Client: The site on the TAFH domain of mouse TFIID subunit 4B mixes greasy helix surfaces with loops that carry polar groups. How does a nanobody cover the first without stripping water from the second and leaving them unpaired?

Target: ENVKKCKNFLSMLIKLACSGSQSPEMGQNVKRLVEQLLDAEIEAEEFTRKLYIELKSAPQPHLVPFLKKSVVALRQLLPNSQSFIENCVKEVSGDVVI

Starting nanobody: EVQLVESGGGVVQPGRSLRLSCAASGFTELLELDHWVRQAPGKGLEWIGNIFLNGIILYNPSLKSLVTISRDDSTNTLYLQMNSLRAEDTAIYYCARVTIFVGHDGPTLFDYWGKGTLVTVSS

Here is the predicted structure of the unmutated complex.
């Protein structure tokens, strides 16, 4: 259940960040951050710090504890981070947000 | 708590312009997608366009030449500028916000809507 929530969270982040046509750079940066997190190149603290900067978002105090609890198991479930990210992007290309 | 309040609707003559406002308050959520949607009498919802917190804007292609979306971060207000209004633009106009809230049990999507503002285009 926490693993499914983490997967859905990362998927929604990619979908929302990639849905804009005017600045593809944010979508690319969010995809890179998710890839780095899934590949264990960065951990929850650095991921969230960079994510807040990219999205211009206020800090979310529960996000780091949630990621610490769930991301290790998600990495084991999704050994191919690029495939996960590619599937999220395919869903955006077919959708209009509403 | 989160609140979205639309204003600026009313009766306007064809060919005129109108600017709608959406005042937003109470936000602590991660990643926000704001959008404008309208519903003409007896019709379904029609998406007008959206704006992300980072300023990316996407428009319904059929309406792109008629509308401009903007946001004033200092007042937390979303705007919809409509030009060359026609009778078929008569509708209730809503602003909405999709957010990710991260609570103790993890992330949740919330979909907030205002109550709408009526725009009537008539002679």
């Amino acid at each position: 259940e926490n693993v499914k929530k983490c997967k859905n969270f990362l998927s929604m982040l990619i979908k929302l960040a990639c849905s804009g046509s005017q600045s593809p750079e944010m979508g690319q940066n969010v995809k890179r951050l998710v890839e780095q997190l899934l590949d264990a190149e960065i951990e929850a603290e650095e991921f969230t710090r960079k994510l807040y900067i990219e999205l211009k978002s206020a800090p979310q105090p529960h996000l780091v504890p949630f990621l610490k609890k769930s991301v290790v198991a998600l990495r084991q479930l999704l050994p191919n981070s690029q495939s996960f990210i590619e599937n999220c992007v395919k869903e955006v290309s077919g959708d209009v947000v509403i | 708590e989160v609140q979205l309040v639309e204003s600026g609707g009313g009766v306007v003559q064809p060919g005129r312009s109108l600017r709608l406002s959406c005042a937003a308050s109470g936000f602590t959520e991660l990643l926000e997608l704001d959008h404008w949607v309208r519903q003409a009498p007896g019709k379904g919802l029609e998406w007008i366009g959206n704006i992300f917190l980072n300023g990316i804007i996407l428009y319904n292609p059929s309406l792109k030449s008629l509308v401009t979306i903007s946001r004033d971060d200092s007042t937390n207000t979303l705007y919809l500028q409509m030009n060359s209004l026609r009778a078929e633009d008569t509708a209730i106009y809503y602003c909405a916000r999709v957010t990710i809230f991260v609570g103790h049990d993890g992330p949740t999507l919330f979909d907030y809507w205002g109550k709408g503002t009526l725009v009537t285009v008539s002679s």

Consultant: We can compare variants, each against the best design so far, the template. All structures and binding effects here come from computation, not measurement. Numbering runs sequentially along each chain, not by an antibody scheme.

Client: L53N, in the binder's CDR2: keep or toss?

Consultant: Keep; predicted binding improves. The starting design has no reliable bound arrangement to compare with, but N53 hydrogen-bonds to the backbone of target L55. An amide can pair with backbone groups as leucine cannot, which plausibly helps. This becomes the template.

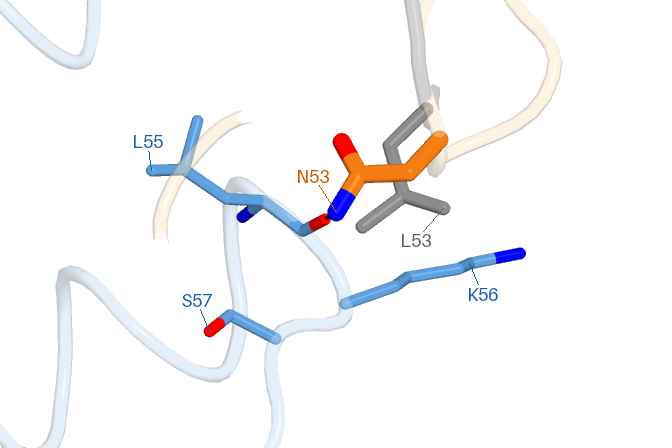
L53N near target L55, K56 and S57, with the old side chain gray, the new one orange and target residues blue. Only one of the repeated predictions is pictured each time, with dashes for its possible hydrogen bonds; the description keeps to bonds found in a majority of the models.

Client: Does the CDR1 variant H35F bind more tightly than the template?

Consultant: No; modelled binding is weaker, so histidine stays. The ring's contact moves from target I98 to V97. Binder T28 and L30 gain contacts, but W47 loses target G20 and V96, and binder F52 loses target L16. Those losses may outweigh the gains.

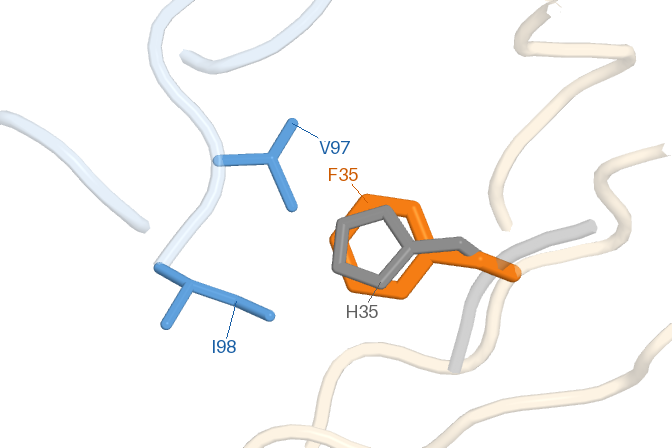
H35F near target V97 and I98.

Client: After E29Y/H104E, does the binder attach better?

Consultant: Slightly better, in the prediction, and both are carried forward. In CDR1, residue 29's backbone hydrogen bond switches from target S57 to Q60. In CDR3, residue 104 rests against target H62 either way. Neither mutation can be credited separately.

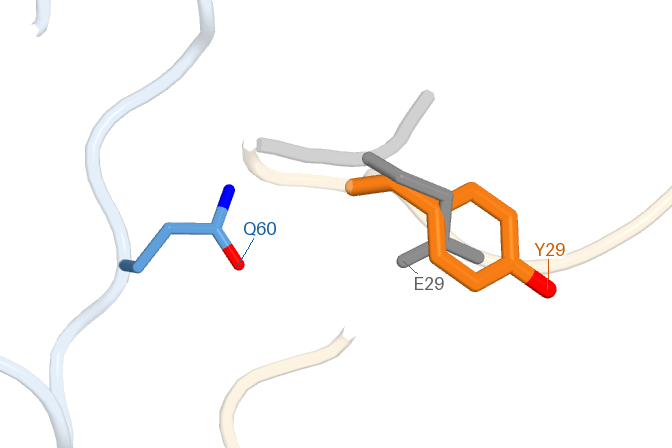
E29Y near target Q60.

Client: Is complex formation favoured or disfavoured by L31M?

Consultant: Neither, as computed, so leucine stays. This CDR1 residue already meets target L16 and L55. Methionine keeps both and adds A17, suggesting that either hydrophobic side chain covers the patch adequately.

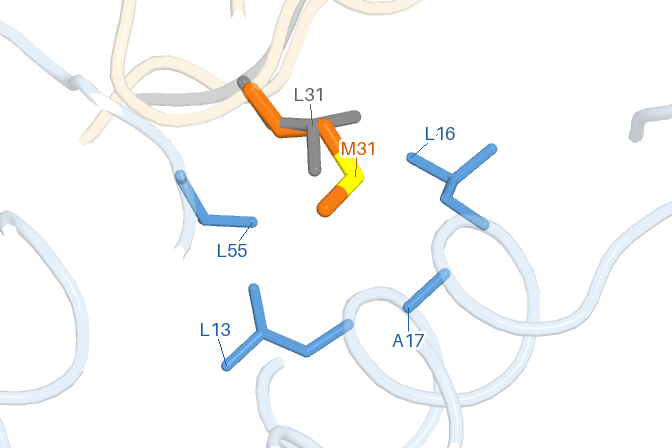
L31M near target L13, L16, A17 and L55.

Client: Is binding preserved with H35F on the current template?

Consultant: Yes, predicted binding is essentially preserved, though the mutation is not adopted. Histidine here only grazes target V96 and V97, while phenylalanine sits against V96 and I98. Its earlier penalty apparently depends on the surrounding sequence.

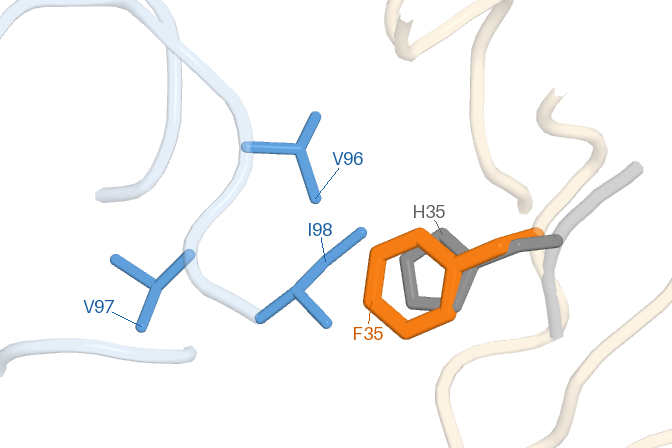
H35F near target V96, V97 and I98.

Client: T28S/H35W, both in CDR1: keep or toss?

Consultant: Either; expected binding is unaffected, and the template stands. Serine lacks threonine's methyl and loosens the contact with target A58, while tryptophan lies against target V97 and I98. Binder N54 also loses its hydrogen bond to target E54. Gains and losses may cancel.

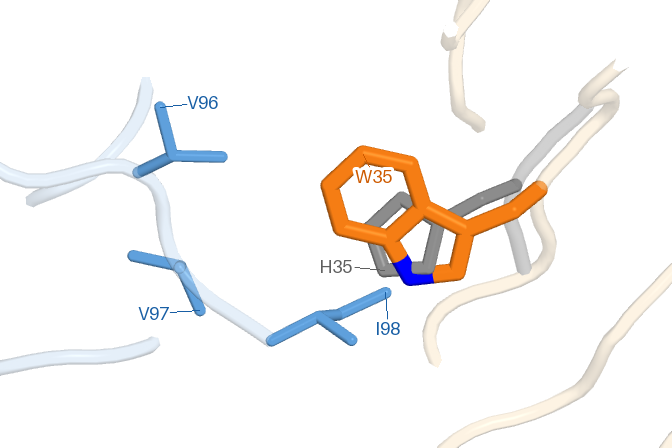
H35W near target V96, V97 and I98.

Client: Does I100L, in CDR3, tighten binding?

Consultant: No, computed binding is essentially unchanged, so it is set aside. Isoleucine touches target F9, M12, L13 and L16; leucine keeps only F9 and L13. This greasy helix face seems to accept either branching pattern.

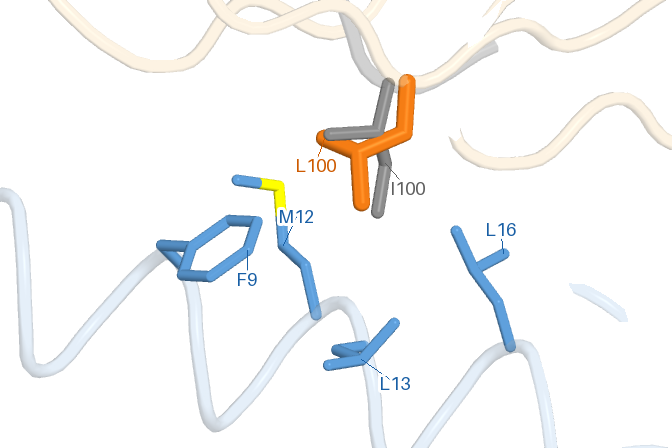
I100L near target F9, M12, L13 and L16.

Client: Does the binder attach better after N53Q?

Consultant: No, it is predicted to attach about as before, and asparagine stays. Glutamine is a carbon longer but makes the same hydrogen bond to the backbone of target L55, consistent with the amide mattering more than its reach.

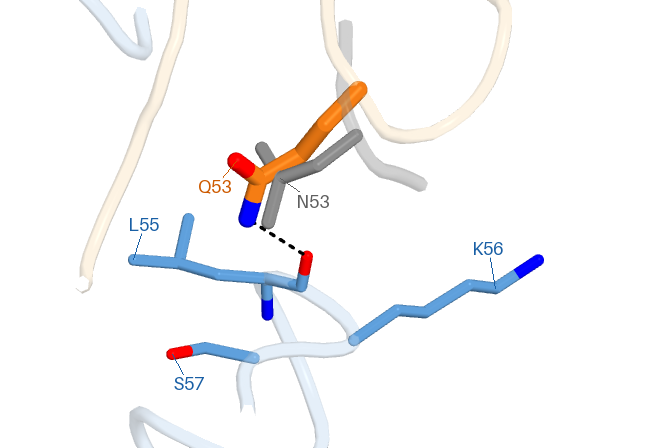
N53Q near target L55, K56 and S57.

Client: Does L58N/E104P favour or disfavour the complex?

Consultant: It favours it in the model, and both join the template. In CDR2, L58 simply leans on target Q22, whereas N58 hydrogen-bonds to the backbone of target S19 and Q22 and touches G20. Proline at 104 retains the contact with target H62. Pairing those backbone groups is a likely benefit, though the mutations are not separated.

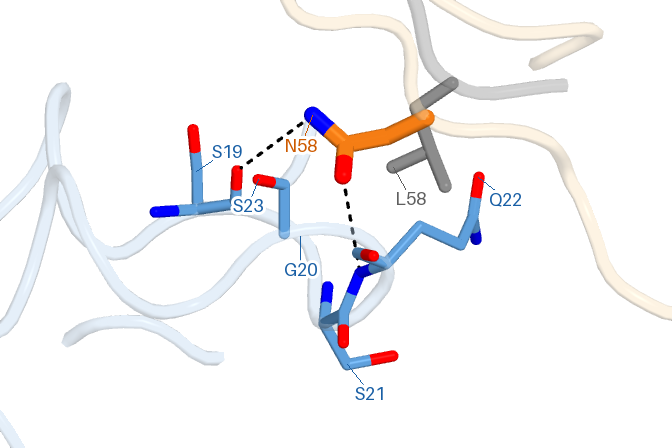
L58N near target S19, G20, S21, Q22 and S23.

Client: Is binding preserved in the CDR3 variant V102I?

Consultant: Yes, essentially preserved by prediction; valine stays. Isoleucine keeps target H62 and L63 and adds F9 and Q60. However, binder N53 and N58 lose their bonds to target L55 and S19 respectively, perhaps offsetting the extra packing.

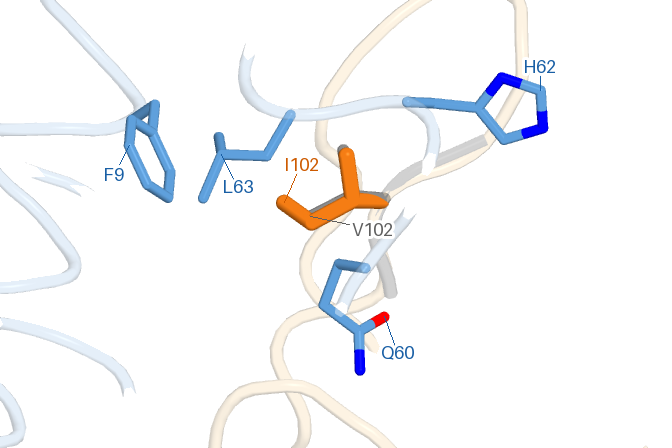
V102I near target F9, Q60, H62 and L63.

Client: L109W, also in CDR3: keep or toss?

Consultant: Either; modelled binding is unaffected, and leucine remains. Tryptophan extends the contact from target M12 to N8 and F9 as well. The contacts do not explain why that brings no benefit.

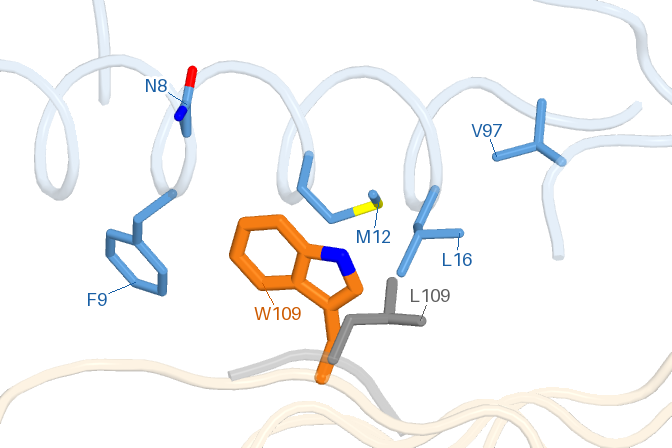
L109W near target N8, F9, M12, L16 and V97.

Client: Does L30T/N50T bind more tightly than the template?

Consultant: No; predicted binding is far weaker, and the pair is dropped. In the template, CDR1's L30 nestles among target F9, L51, Y52, L55 and Q60, while CDR2's N50 only brushes target S19. The variant has no dependable docked structure. A shorter, more polar residue in that largely hydrophobic pocket is the likelier cause, but N50T may contribute.

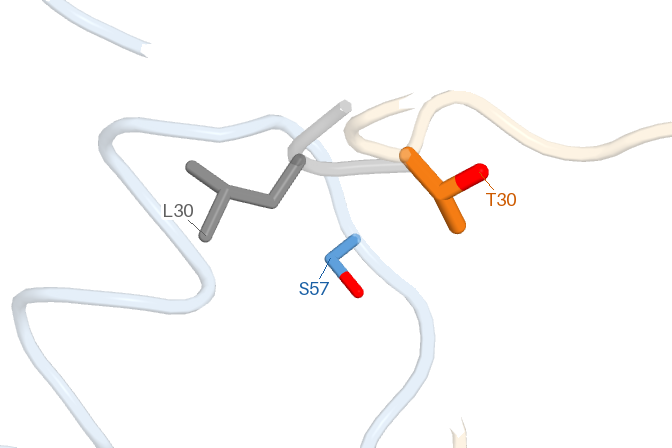
L30T near target S57, with the old binder laid onto the new pose.

Client: Does the binder attach better with L30T/D111F?

Consultant: No, far less well, as computed, so neither is kept. T30 gives up leucine's pocket contacts and merely skims target S57. In CDR3, F111 reaches target I98 where aspartate has no steady partner, but hydrogen bonds to target L55, S19 and Q22 disappear. Both steep declines share L30T, which implicates it without isolating it.

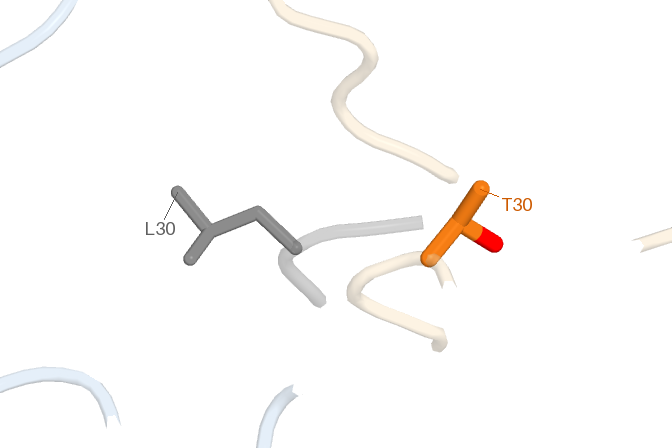
L30T with the old binder laid onto the new pose and no target residue close enough to draw.

Client: Is complex formation favoured or disfavoured by L33I/I100L?

Consultant: Favoured, by prediction, and this becomes the template. In CDR1, L33 hardly reaches target L16 and S19, whereas I33 settles against L16. Residue 100 touches target F9, L13 and L16 before and after. New hydrogen bonds link binder Y29, N53 and V102 to target A58, K56 and Q60 respectively. Since I100L alone is neutral on an earlier template, L33I or the combination may improve the seating.

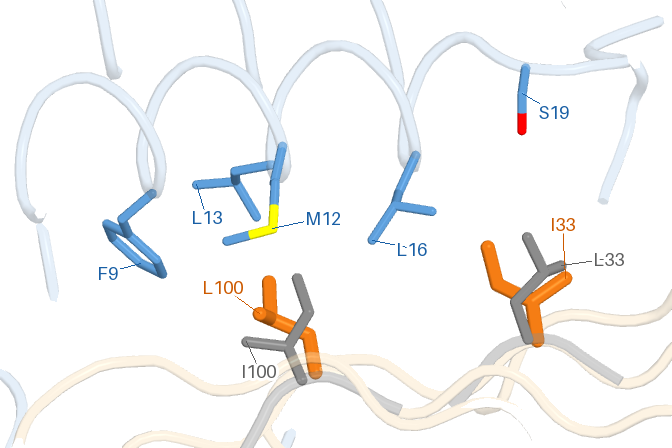
L33I/I100L near target F9, M12, L13, L16 and S19.

Client: Is binding preserved in N53P/V102I?

Consultant: No, expected binding is greatly reduced, and the template stands. Proline touches target L55 and K56 but cannot donate asparagine's hydrogen bonds to their backbone. I102 adds packing against target F9 and Q60, yet both it and binder Y29 lose backbone bonds to Q60. V102I alone is neutral on an earlier template, so suspicion falls on proline, whose ring may also distort CDR2.

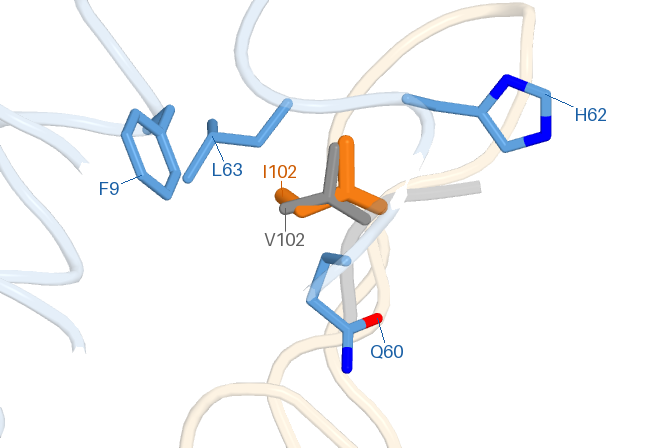
V102I near target F9, Q60, H62 and L63.

Client: P104A/L109E: keep or toss?

Consultant: Either; computed binding is unaffected, so the template is unchanged. Alanine still meets target H62, while glutamate keeps little of leucine's contact with target M12. Both CDR3 positions appear tolerant.

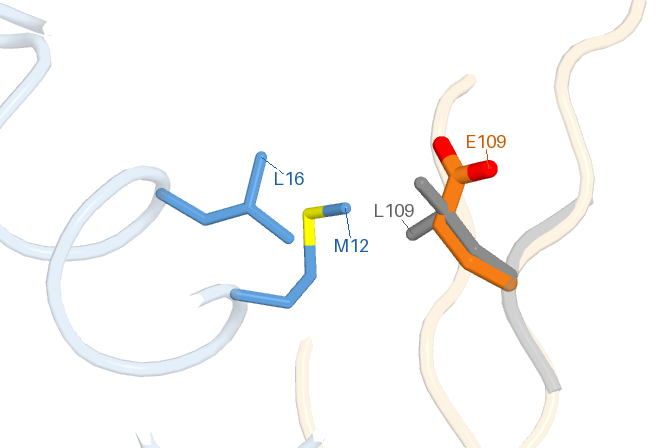
L109E near target M12 and L16.

Client: Does F101T, in CDR3, bind more tightly than the template?

Consultant: Yes, it is predicted to bind more tightly, and it is kept. Both side chains only graze target Q60. Elsewhere, binder I56 gains target S23 and binder L100 loses target L13. These contacts leave the improvement unexplained.

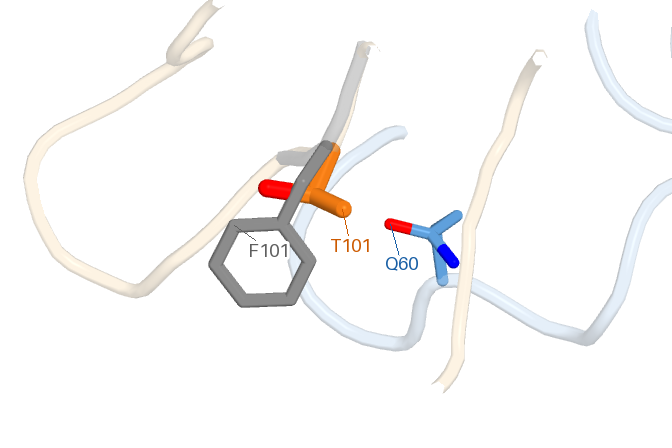
F101T near target Q60.

Client: Which design comes out best overall?

Consultant: The one carrying E29Y/L33I/L53N/L58N/I100L/F101T/H104P. Its predicted binding is far better than the start's, and its interface is modelled with confidence.

Best design: EVQLVESGGGVVQPGRSLRLSCAASGFTYLLEIDHWVRQAPGKGLEWIGNIFNNGIINYNPSLKSLVTISRDDSTNTLYLQMNSLRAEDTAIYYCARVTLTVGPDGPTLFDYWGKGTLVTVSS

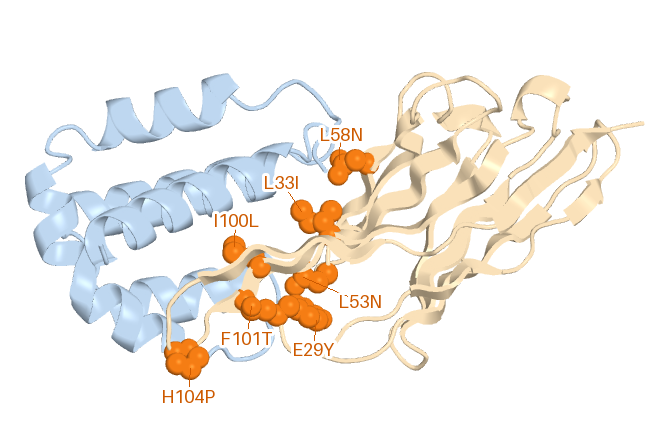
The whole final complex, with the target pale blue, the binder pale orange and side chains that differ from the start as orange spheres.

Client: What does this target want from a binder?

Consultant: The predictions favour aliphatic side chains against the helices. Binder L30 fills the pocket lined by target F9, L51, Y52, L55 and L63, while binder L31 and I33 cover target L16. From CDR3, L100 meets target F9 and M12, and V102 meets target F9, H62 and L63.

Around that core, they favour amides that pair with the target's backbone: binder N53 with target L55 and K56, N54 with target E54, and N58 with target Q22. The binder's own backbone adds bonds from Y29, Y59 and V102. Threonine is preferred to phenylalanine at binder position 101, while 104 and 109 accept varied chemistry.

They argue against threonine at binder position 30 and proline at 53, although both appear only in paired mutations, and against leucine at 53. Extra bulk at 35, 102 or 109 brings no predicted gain, even where it touches more of the target.